Scientist: The target is an actinomycete allene oxide cyclase barrel-like domain-containing protein: MYDNLHEILTSFGADIDFENPKLGQSGWYKADLVVPDEGRVGTVDGGYRLVLHRESDGMPMVHLSETLSFPQGDVHVQAWAEFPNLSNGDWLYCPAVGISGELTGRQGFRQWRPVELGKLAEAKVILFTSPTS

The starting nanobody is: QVQLQESGGGLVQPGGSLRLSCAASGSTDDIFAMGWYRQVPGKERELVATIFVNDNTNFADSARGRFTISRGNAKNTVYLQMNNLKPEDTAVYYCWSPPWNDLLKLTWGQGTQVTVSS

Backbone model:
């Protein structure tokens, strides 16, 4: 459980036409997950792809997919989002599931918001323990 | 607000080179990306090249291999080096940057004319 992470981008890129975003265009990113004053506890390897323009308003919608890696195991994250929400400073809430190690099968969420776009985000990663284990 | 000022356009022979510059001023602390579009009259603007704050780049197919994009030492100036210019590269070239908090609302420069003709 990590409720106070700094997410420090180590690399990213995109092929987005920002004036006229097109279906199939995408971006990718890698980051370190850092607990302030304690150091790096994990990493993010993620991306997003523009999959449709919403019929009601033309909003470019993306599908976001991430793998977060911790010493305890990996976490898979998927979400649908409005493209501007990747940059506007609001919290994105993403469902998360543990996919390896001690985390396997645990469900929870990943939240993040950019603080300094392309450099720094705040993040939370919370996986609940299974009561049947 | 960010303001963008372009320079370096002009007339050049086919096969020649030009270097366009774009200087950003104003609220520049959180520039995520800068780059270039071009527009031929009567057509939509065409993405040419993007440079991100981490210096990664992206190019349209028409520019790849002939154009390069780079950032100046102050990081608020971006250059587009255009080599082996062809008549179809004739257009108004616009510098652009998305505002930090709304990637769909781009800031545009005034445009600089590039003309490739004999």
């Amino acid at each position: 459980m990590y409720d106070n992470l700094h997410e420090i981008l180590t690399s990213f890129g995109a092929d987005i036409d920002f004036e006229n975003p097109k279906l199939g265009q995408s971006g990718w990113y890698k980051a370190d997950l850092v607990v302030p004053d304690e150091g790096r506890v994990g990493t993010v390897d993620g991306g997003y792809r523009l999959v449709l323009h919403r019929e009601s308003d033309g909003m470019p919608m993306v599908h976001l997919s991430e793998t977060l890696s911790f010493p305890q195991g990996d976490v898979h994250v998927q979400a649908w989002a409005e493209f501007p929400n990747l940059s506007n400073g609001d919290w994105l809430y993403c469902p998360a599931v543990g996919i390896s190690g001690e985390l396997t099968g645990r469900q929870g969420f990943r939240q993040w918001r950019p603080v300094e776009l392309g450099k720094l985000a705040e993040a939370k990663v919370i996986l609940f323990t299974s009561p049947t284990s | 607000q960010v303001q963008l000022q372009e320079s370096g356009g002009g007339l050049v022979q086919p096969g020649g080179s030009l270097r366009l510059s774009c200087a950003a001023s104003g609220s520049t602390d959180d520039i995520f990306a800068m780059g270039w579009y071009r527009q031929v009259p009567g057509k939509e603007r065409e993405l040419v090249a993007t440079i991100f704050v981490n210096d990664n780049t992206n190019f349209a197919d028409s520019a790849r291999g002939r154009f390069t994009i780079s950032r100046g030492n102050a990081k608020n100036t971006v250059y587009l080096q255009m080599n082996n210019l062809k008549p179809e590269d004739t257009a108004v070239y616009y510098c652009w940057s998305p505002p930090w908090n709304d990637l769909l609302k781009l800031t545009w420069g005034q445009g600089t004319q590039v003309t490739v003709s004999s």

Numbering each chain sequentially, how does the nanobody sit?

Colleague: The structures and outcomes here are computed predictions, unverified by measurement. The nanobody's CDR1 and CDR2 gather around target Phe12, while CDR3 covers hydrophobic target residues including Phe18, Phe83 and Leu117. The framework joins in, with Tyr37, Arg45, Leu47 and Trp108 around target Asp17 and Glu19.

Scientist: The first round is F32N, in CDR1, where Phe32 rests against target Phe12 and Leu117. Is it an improvement?

Colleague: No, it's predicted to be a large step backward, with no reliable placement on the target. A small polar amide probably can't replace a ring between hydrophobic neighbours.

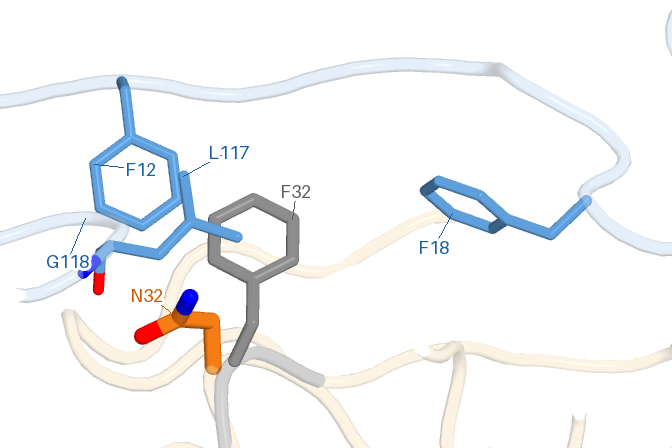
F32N overlaid on the earlier pose, with the old side chain gray, the new one orange, and target Phe12, Phe18 and Leu117 blue. Each close-up shows one of several predicted models, with close polar atoms joined by dashes; a bond that most other predictions lack is treated as absent in the text.

Scientist: Pro98 in CDR3 has no steady target contact. Would P98N mature affinity?

Colleague: Yes, predicted affinity rises, making this the running best. Asn98 only grazes target Phe18, but binder Phe32 shifts from target Leu117 to Phe18, and binder Trp100 gains target Phe12. Removing proline may let the loop settle differently.

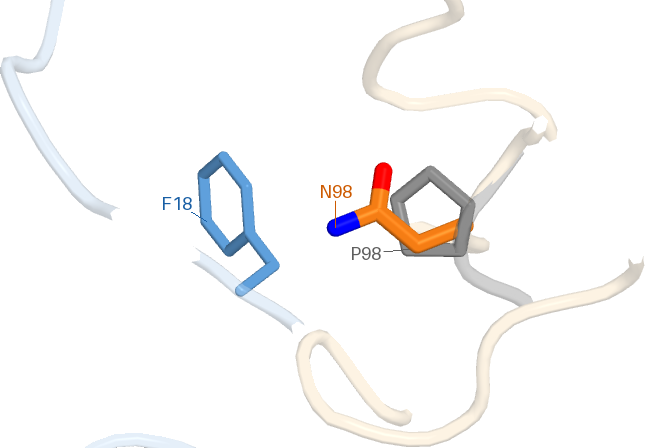
P98N beside target Phe18.

Scientist: Asn58 in CDR2 hydrogen-bonds to target Asp15. Would I regret ordering N58Y?

Colleague: Probably; predicted binding gets much worse, and no dependable pose emerges. Tyrosine may be too long to make that bond.

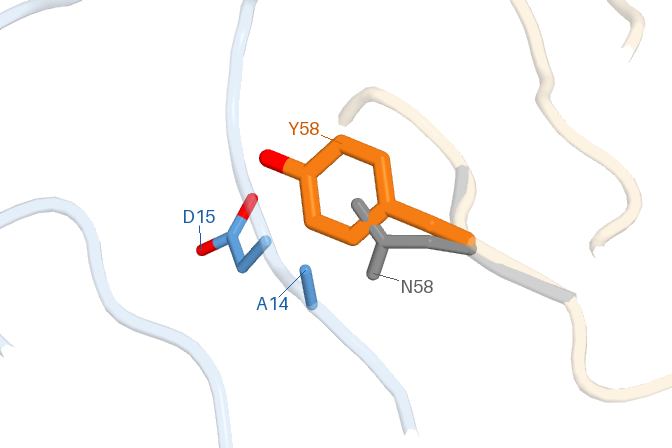
N58Y overlaid on the earlier pose, near target Ala14 and Asp15.

Scientist: In CDR3, Asp102 makes no lasting contact and Leu103 touches target Phe83. Does D102N+L103D improve on the running best?

Colleague: No, it's a big predicted setback, leaving the pose uncertain. A charge against that aromatic ring is a plausible cause, though this round doesn't separate the swaps.

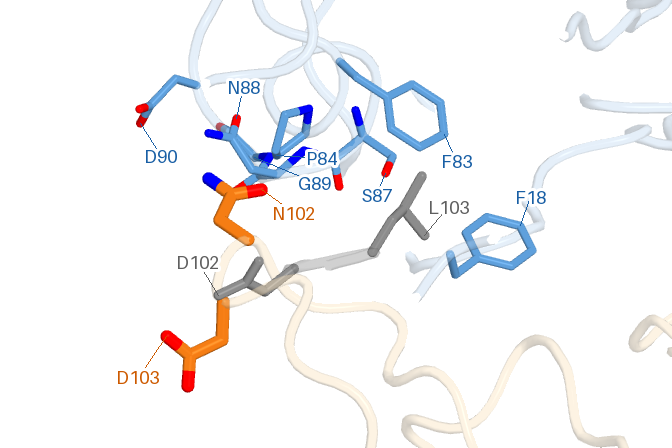
D102N+L103D overlaid on the earlier pose, near target Phe83, Pro84 and Ser87.

Scientist: Would D102N+L104F mature affinity? Binder Asp102 has no steady partner, while Leu104 sits against target Pro60, Phe83 and Pro84.

Colleague: No, modelled affinity erodes. The new ring reaches target Phe18 and Pro21 but leaves Pro84, and binder Arg45 loses its salt bridge to target Glu19. Extra bulk may shift the interface, although either swap could be responsible.

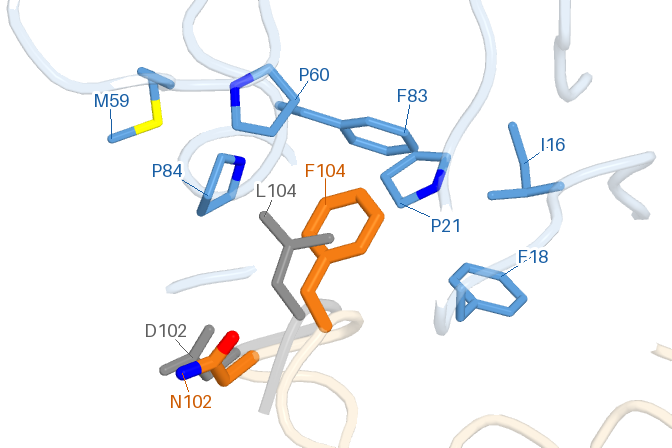
D102N+L104F with target Phe18, Pro21, Pro60 and Phe83.

Scientist: Asn54 in CDR2 touches target Phe12 and hydrogen-bonds to its backbone. Is N54S something I'd regret?

Colleague: No, predicted binding improves, and it joins P98N in the running best. Serine keeps both interactions, while binder Asn56 gains a hydrogen bond to target Ser11 and contact with Phe12 and Trp28. The smaller residue perhaps lets its neighbour approach.

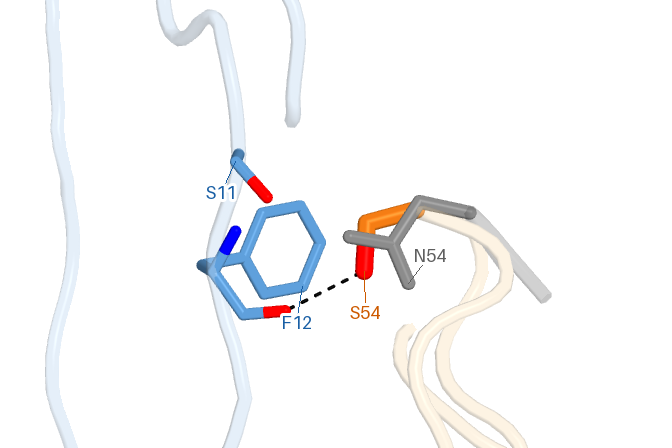
N54S beside target Ser11 and Phe12.

Scientist: Phe52 in CDR2 lies across target Phe12, Gly13, Ala14 and Phe18. Is F52W an improvement?

Colleague: No, the prediction is far worse. Tryptophan keeps the other contacts but loses target Phe18, as does binder Phe32, and binder Asn56 loses its bond to target Ser11. The larger ring seems to disrupt a closely fitted aromatic cluster.

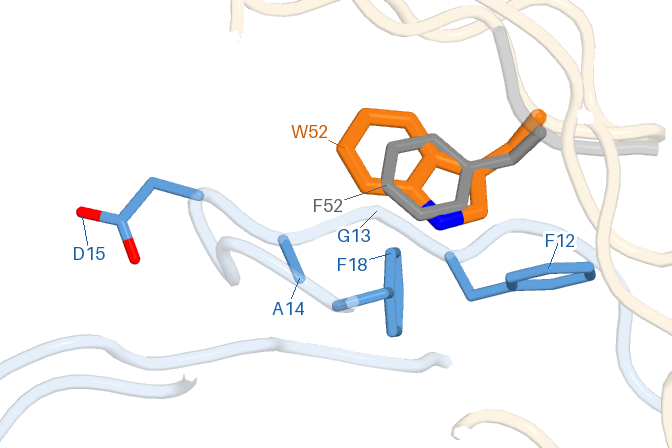
F52W with target Phe12, Gly13, Ala14 and Phe18.

Scientist: Trp100 in CDR3 contacts target Leu9, Phe12, Ser87, Leu117 and Gly118, and its backbone hydrogen-bonds to that serine. Would W100E be affinity-maturing?

Colleague: No, computed affinity drops steeply, without a convincing pose. Glutamate likely fails because it brings charge to a largely hydrophobic patch.

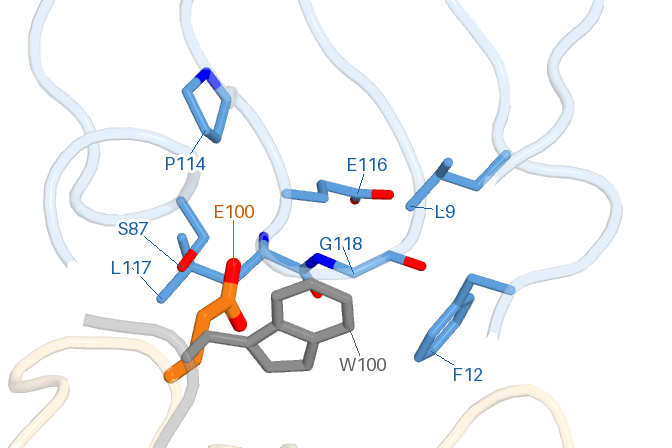
W100E overlaid on the earlier pose, near target Leu9, Phe12 and Leu117.

Scientist: Would I regret W100S, putting serine against that same patch?

Colleague: Probably; binding is expected to be much worse, again with no settled placement. Serine is neutral, which suggests that losing the broad ring is damaging in itself.

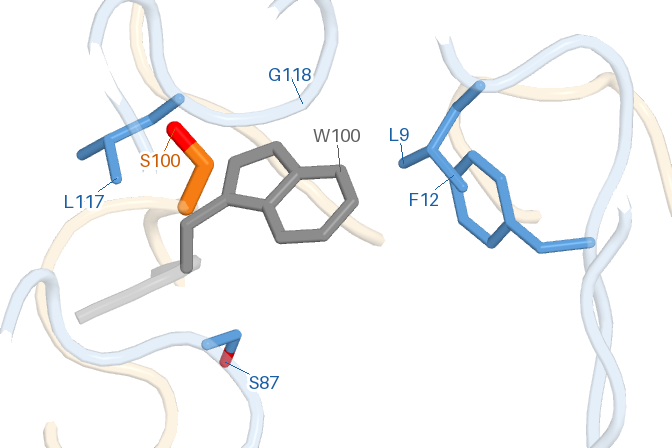
W100S overlaid on the earlier pose, near target Leu9, Phe12 and Leu117.

Scientist: Binder Asn98 only brushes target Phe18. Does N98L beat the running best?

Colleague: No, it's a large step backward in the predictions. Leucine does rest against that ring, but binder Tyr37 loses its bond to the target Phe18 backbone, and binder Arg45 its salt bridge. Local packing may come at the framework's expense.

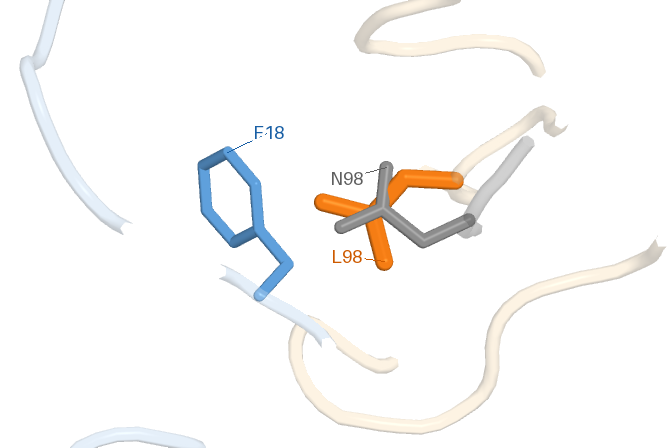
N98L beside target Phe18.

Scientist: Binder Val53 leans on target Phe12, and binder Asn101 skims target Ser87 and Asn88. Would V53S+N101A mature affinity?

Colleague: Yes, modelled affinity improves, and both swaps enter the running best. Ser53 hardly reaches target Phe12, but Ala101's backbone hydrogen-bonds to target Asn88, and binder Asn58 regains its bond to target Asp15. Smaller side chains may help the loops seat, though neither swap can take sole credit.

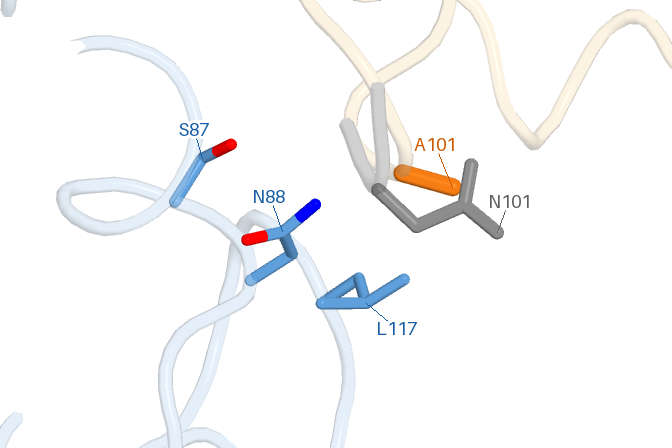
N101A with target Ser87, Asn88 and Leu117.

Scientist: Binder Asn56 bonds to target Ser11 and the Phe12 backbone, and touches Trp28. Binder Leu103 meets target Phe83 and Ser87. Would I regret N56L+L103N?

Colleague: Probably; predicted binding falls sharply, and the pose is unresolved. One swap removes a hydrogen-bonding side chain and the other a hydrophobic one, so either could explain it.

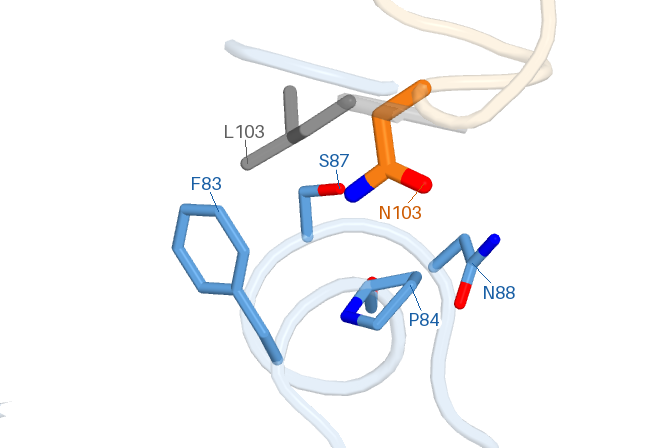
L103N overlaid on the earlier pose, near target Phe83 and Ser87.

Scientist: Binder Trp100 still spans target Leu9, Phe12, Ser87, Leu117 and Gly118. Is W100S an improvement on this updated running best?

Colleague: No, it's again predicted to be far worse, with no trustworthy pose. The intervening swaps apparently don't make the ring dispensable.

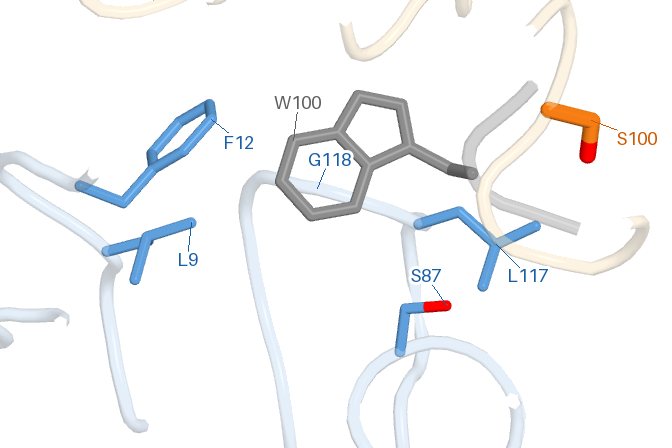
W100S overlaid on the earlier pose, near target Phe12, Ser87 and Leu117.

Scientist: Binder Ala101 bonds through its backbone to target Asn88. Would A101P mature affinity?

Colleague: No, predicted affinity erodes badly. The backbone bond moves to target Ser87, binder Trp100 loses target Leu9, and binder Asn58 loses its bond to target Asp15. Proline probably constrains the loop unfavorably, despite new contacts elsewhere.

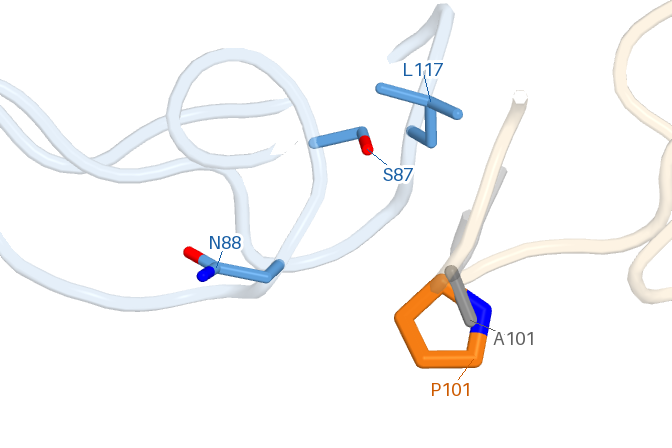
A101P with target Ser87, Asn88 and Leu117.

Scientist: Binder Asn58 bonds to target Asp15, and binder Leu104 touches target Pro60, Phe83 and Pro84. Would I regret ordering N58F+L104F?

Colleague: Probably; modelled binding gets worse. Phe58 touches target Asp15 without a hydrogen bond, and Phe104 again trades target Pro84 for Phe18 and Pro21. Binder Arg45 loses its salt bridge in both rounds containing L104F, which suggests a cost of that ring without isolating it.

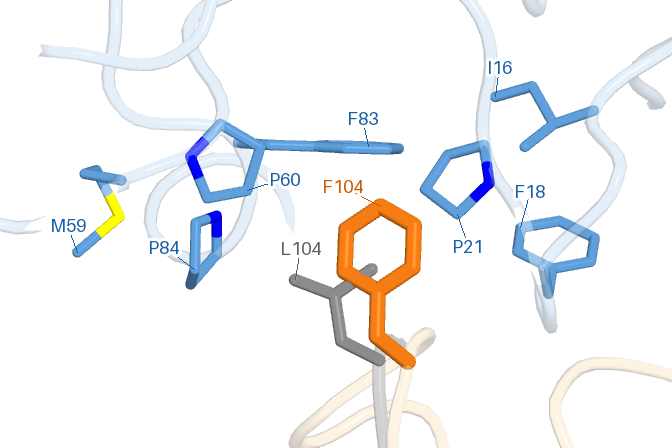
L104F with target Phe18, Pro21, Pro60 and Phe83.

Scientist: Is L103D alone an improvement? That binder leucine lies against target Phe83 and Ser87.

Colleague: No, it's a major predicted step backward, with no clear docking position. Aspartate does harm without D102N, probably because burying its charge is costly.

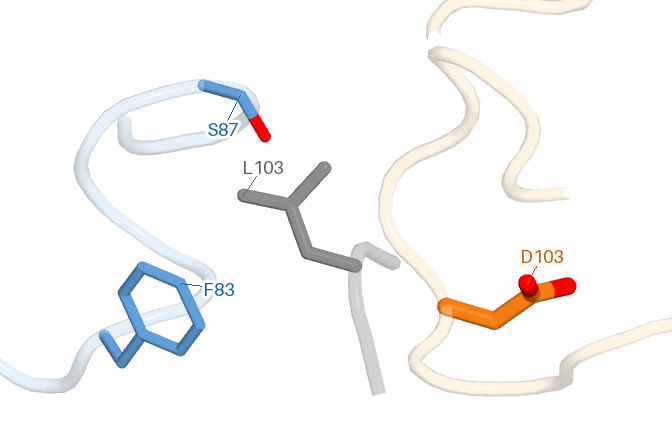
L103D overlaid on the earlier pose, near target Phe83 and Ser87.

Scientist: Would L103I, against those same target residues, mature affinity?

Colleague: No, predicted affinity stays about flat, so leucine remains. Isoleucine keeps target Phe83 and exchanges Ser87 for Pro84. Hydrophobic character seems to matter more here than exact branching.

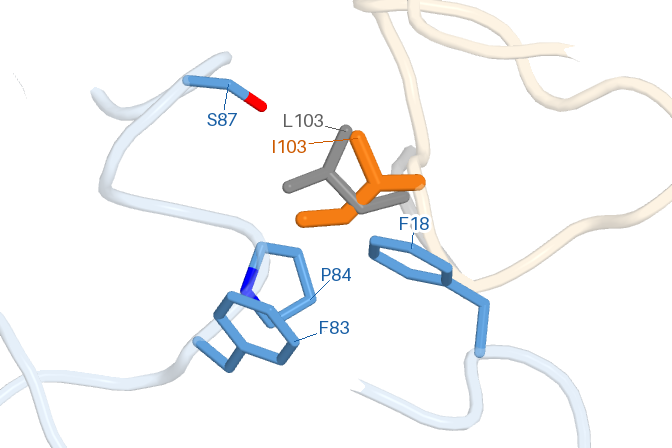
L103I with target Phe83, Pro84 and Ser87.

Scientist: Thr50 in CDR2 has no steady contact, while binder Trp100 covers the patch around target Leu9, Phe12 and Leu117. Would I regret T50K+W100I?

Colleague: Probably; computed binding is much worse. Lys50 reaches target Asp15 and Phe18 and bonds to the Ile16 backbone. Ile100 retains target Leu117, Gly118 and the Ser87 bond, but loses Leu9 and Phe12. Isoleucine may be too small to span the patch, though lysine could also contribute.

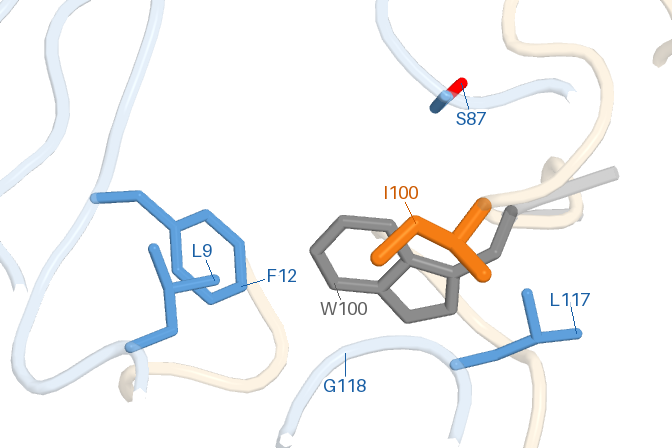
W100I with target Leu9, Phe12, Ser87 and Leu117.

Scientist: Which design comes out best overall?

Colleague: The one carrying V53S+N54S+P98N+N101A, predicted to bind far better than the start, with a confidently modelled interface: QVQLQESGGGLVQPGGSLRLSCAASGSTDDIFAMGWYRQVPGKERELVATIFSSDNTNFADSARGRFTISRGNAKNTVYLQMNNLKPEDTAVYYCWSNPWADLLKLTWGQGTQVTVSS

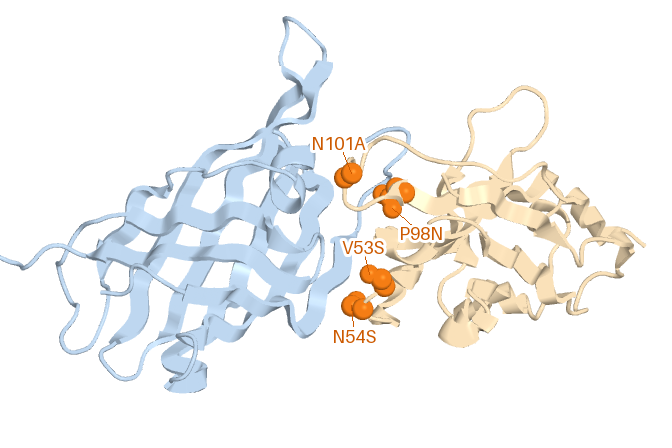
The final complex, with the target pale blue, the binder pale orange and side chains changed from the start as orange spheres.

Scientist: So what does this target want from a binder?

Colleague: The predictions favor well-fitted aromatic cover for target Phe12 and Phe18, including phenylalanines at binder positions 32 and 52, plus tryptophan at 100 reaching target Leu9 and Leu117. Target Phe83 suits leucine or isoleucine at binder 103, and apparently leucine at 104.

Around that core, they favor polar partners: binder Asn56 for target Ser11, binder Asn58 for target Asp15, and framework Tyr37 and Arg45 for target Asp17 and Glu19. The modelled gains come from modest side chains beside these anchors, namely binder Asn98, Ser54, and Ser53 together with Ala101.

They argue against polar or charged replacements at the hydrophobic anchors, extra bulk at binder 52 or 58, leucine at 98 and proline at 101. A new contact appears to be worth little if established ones are lost in making it.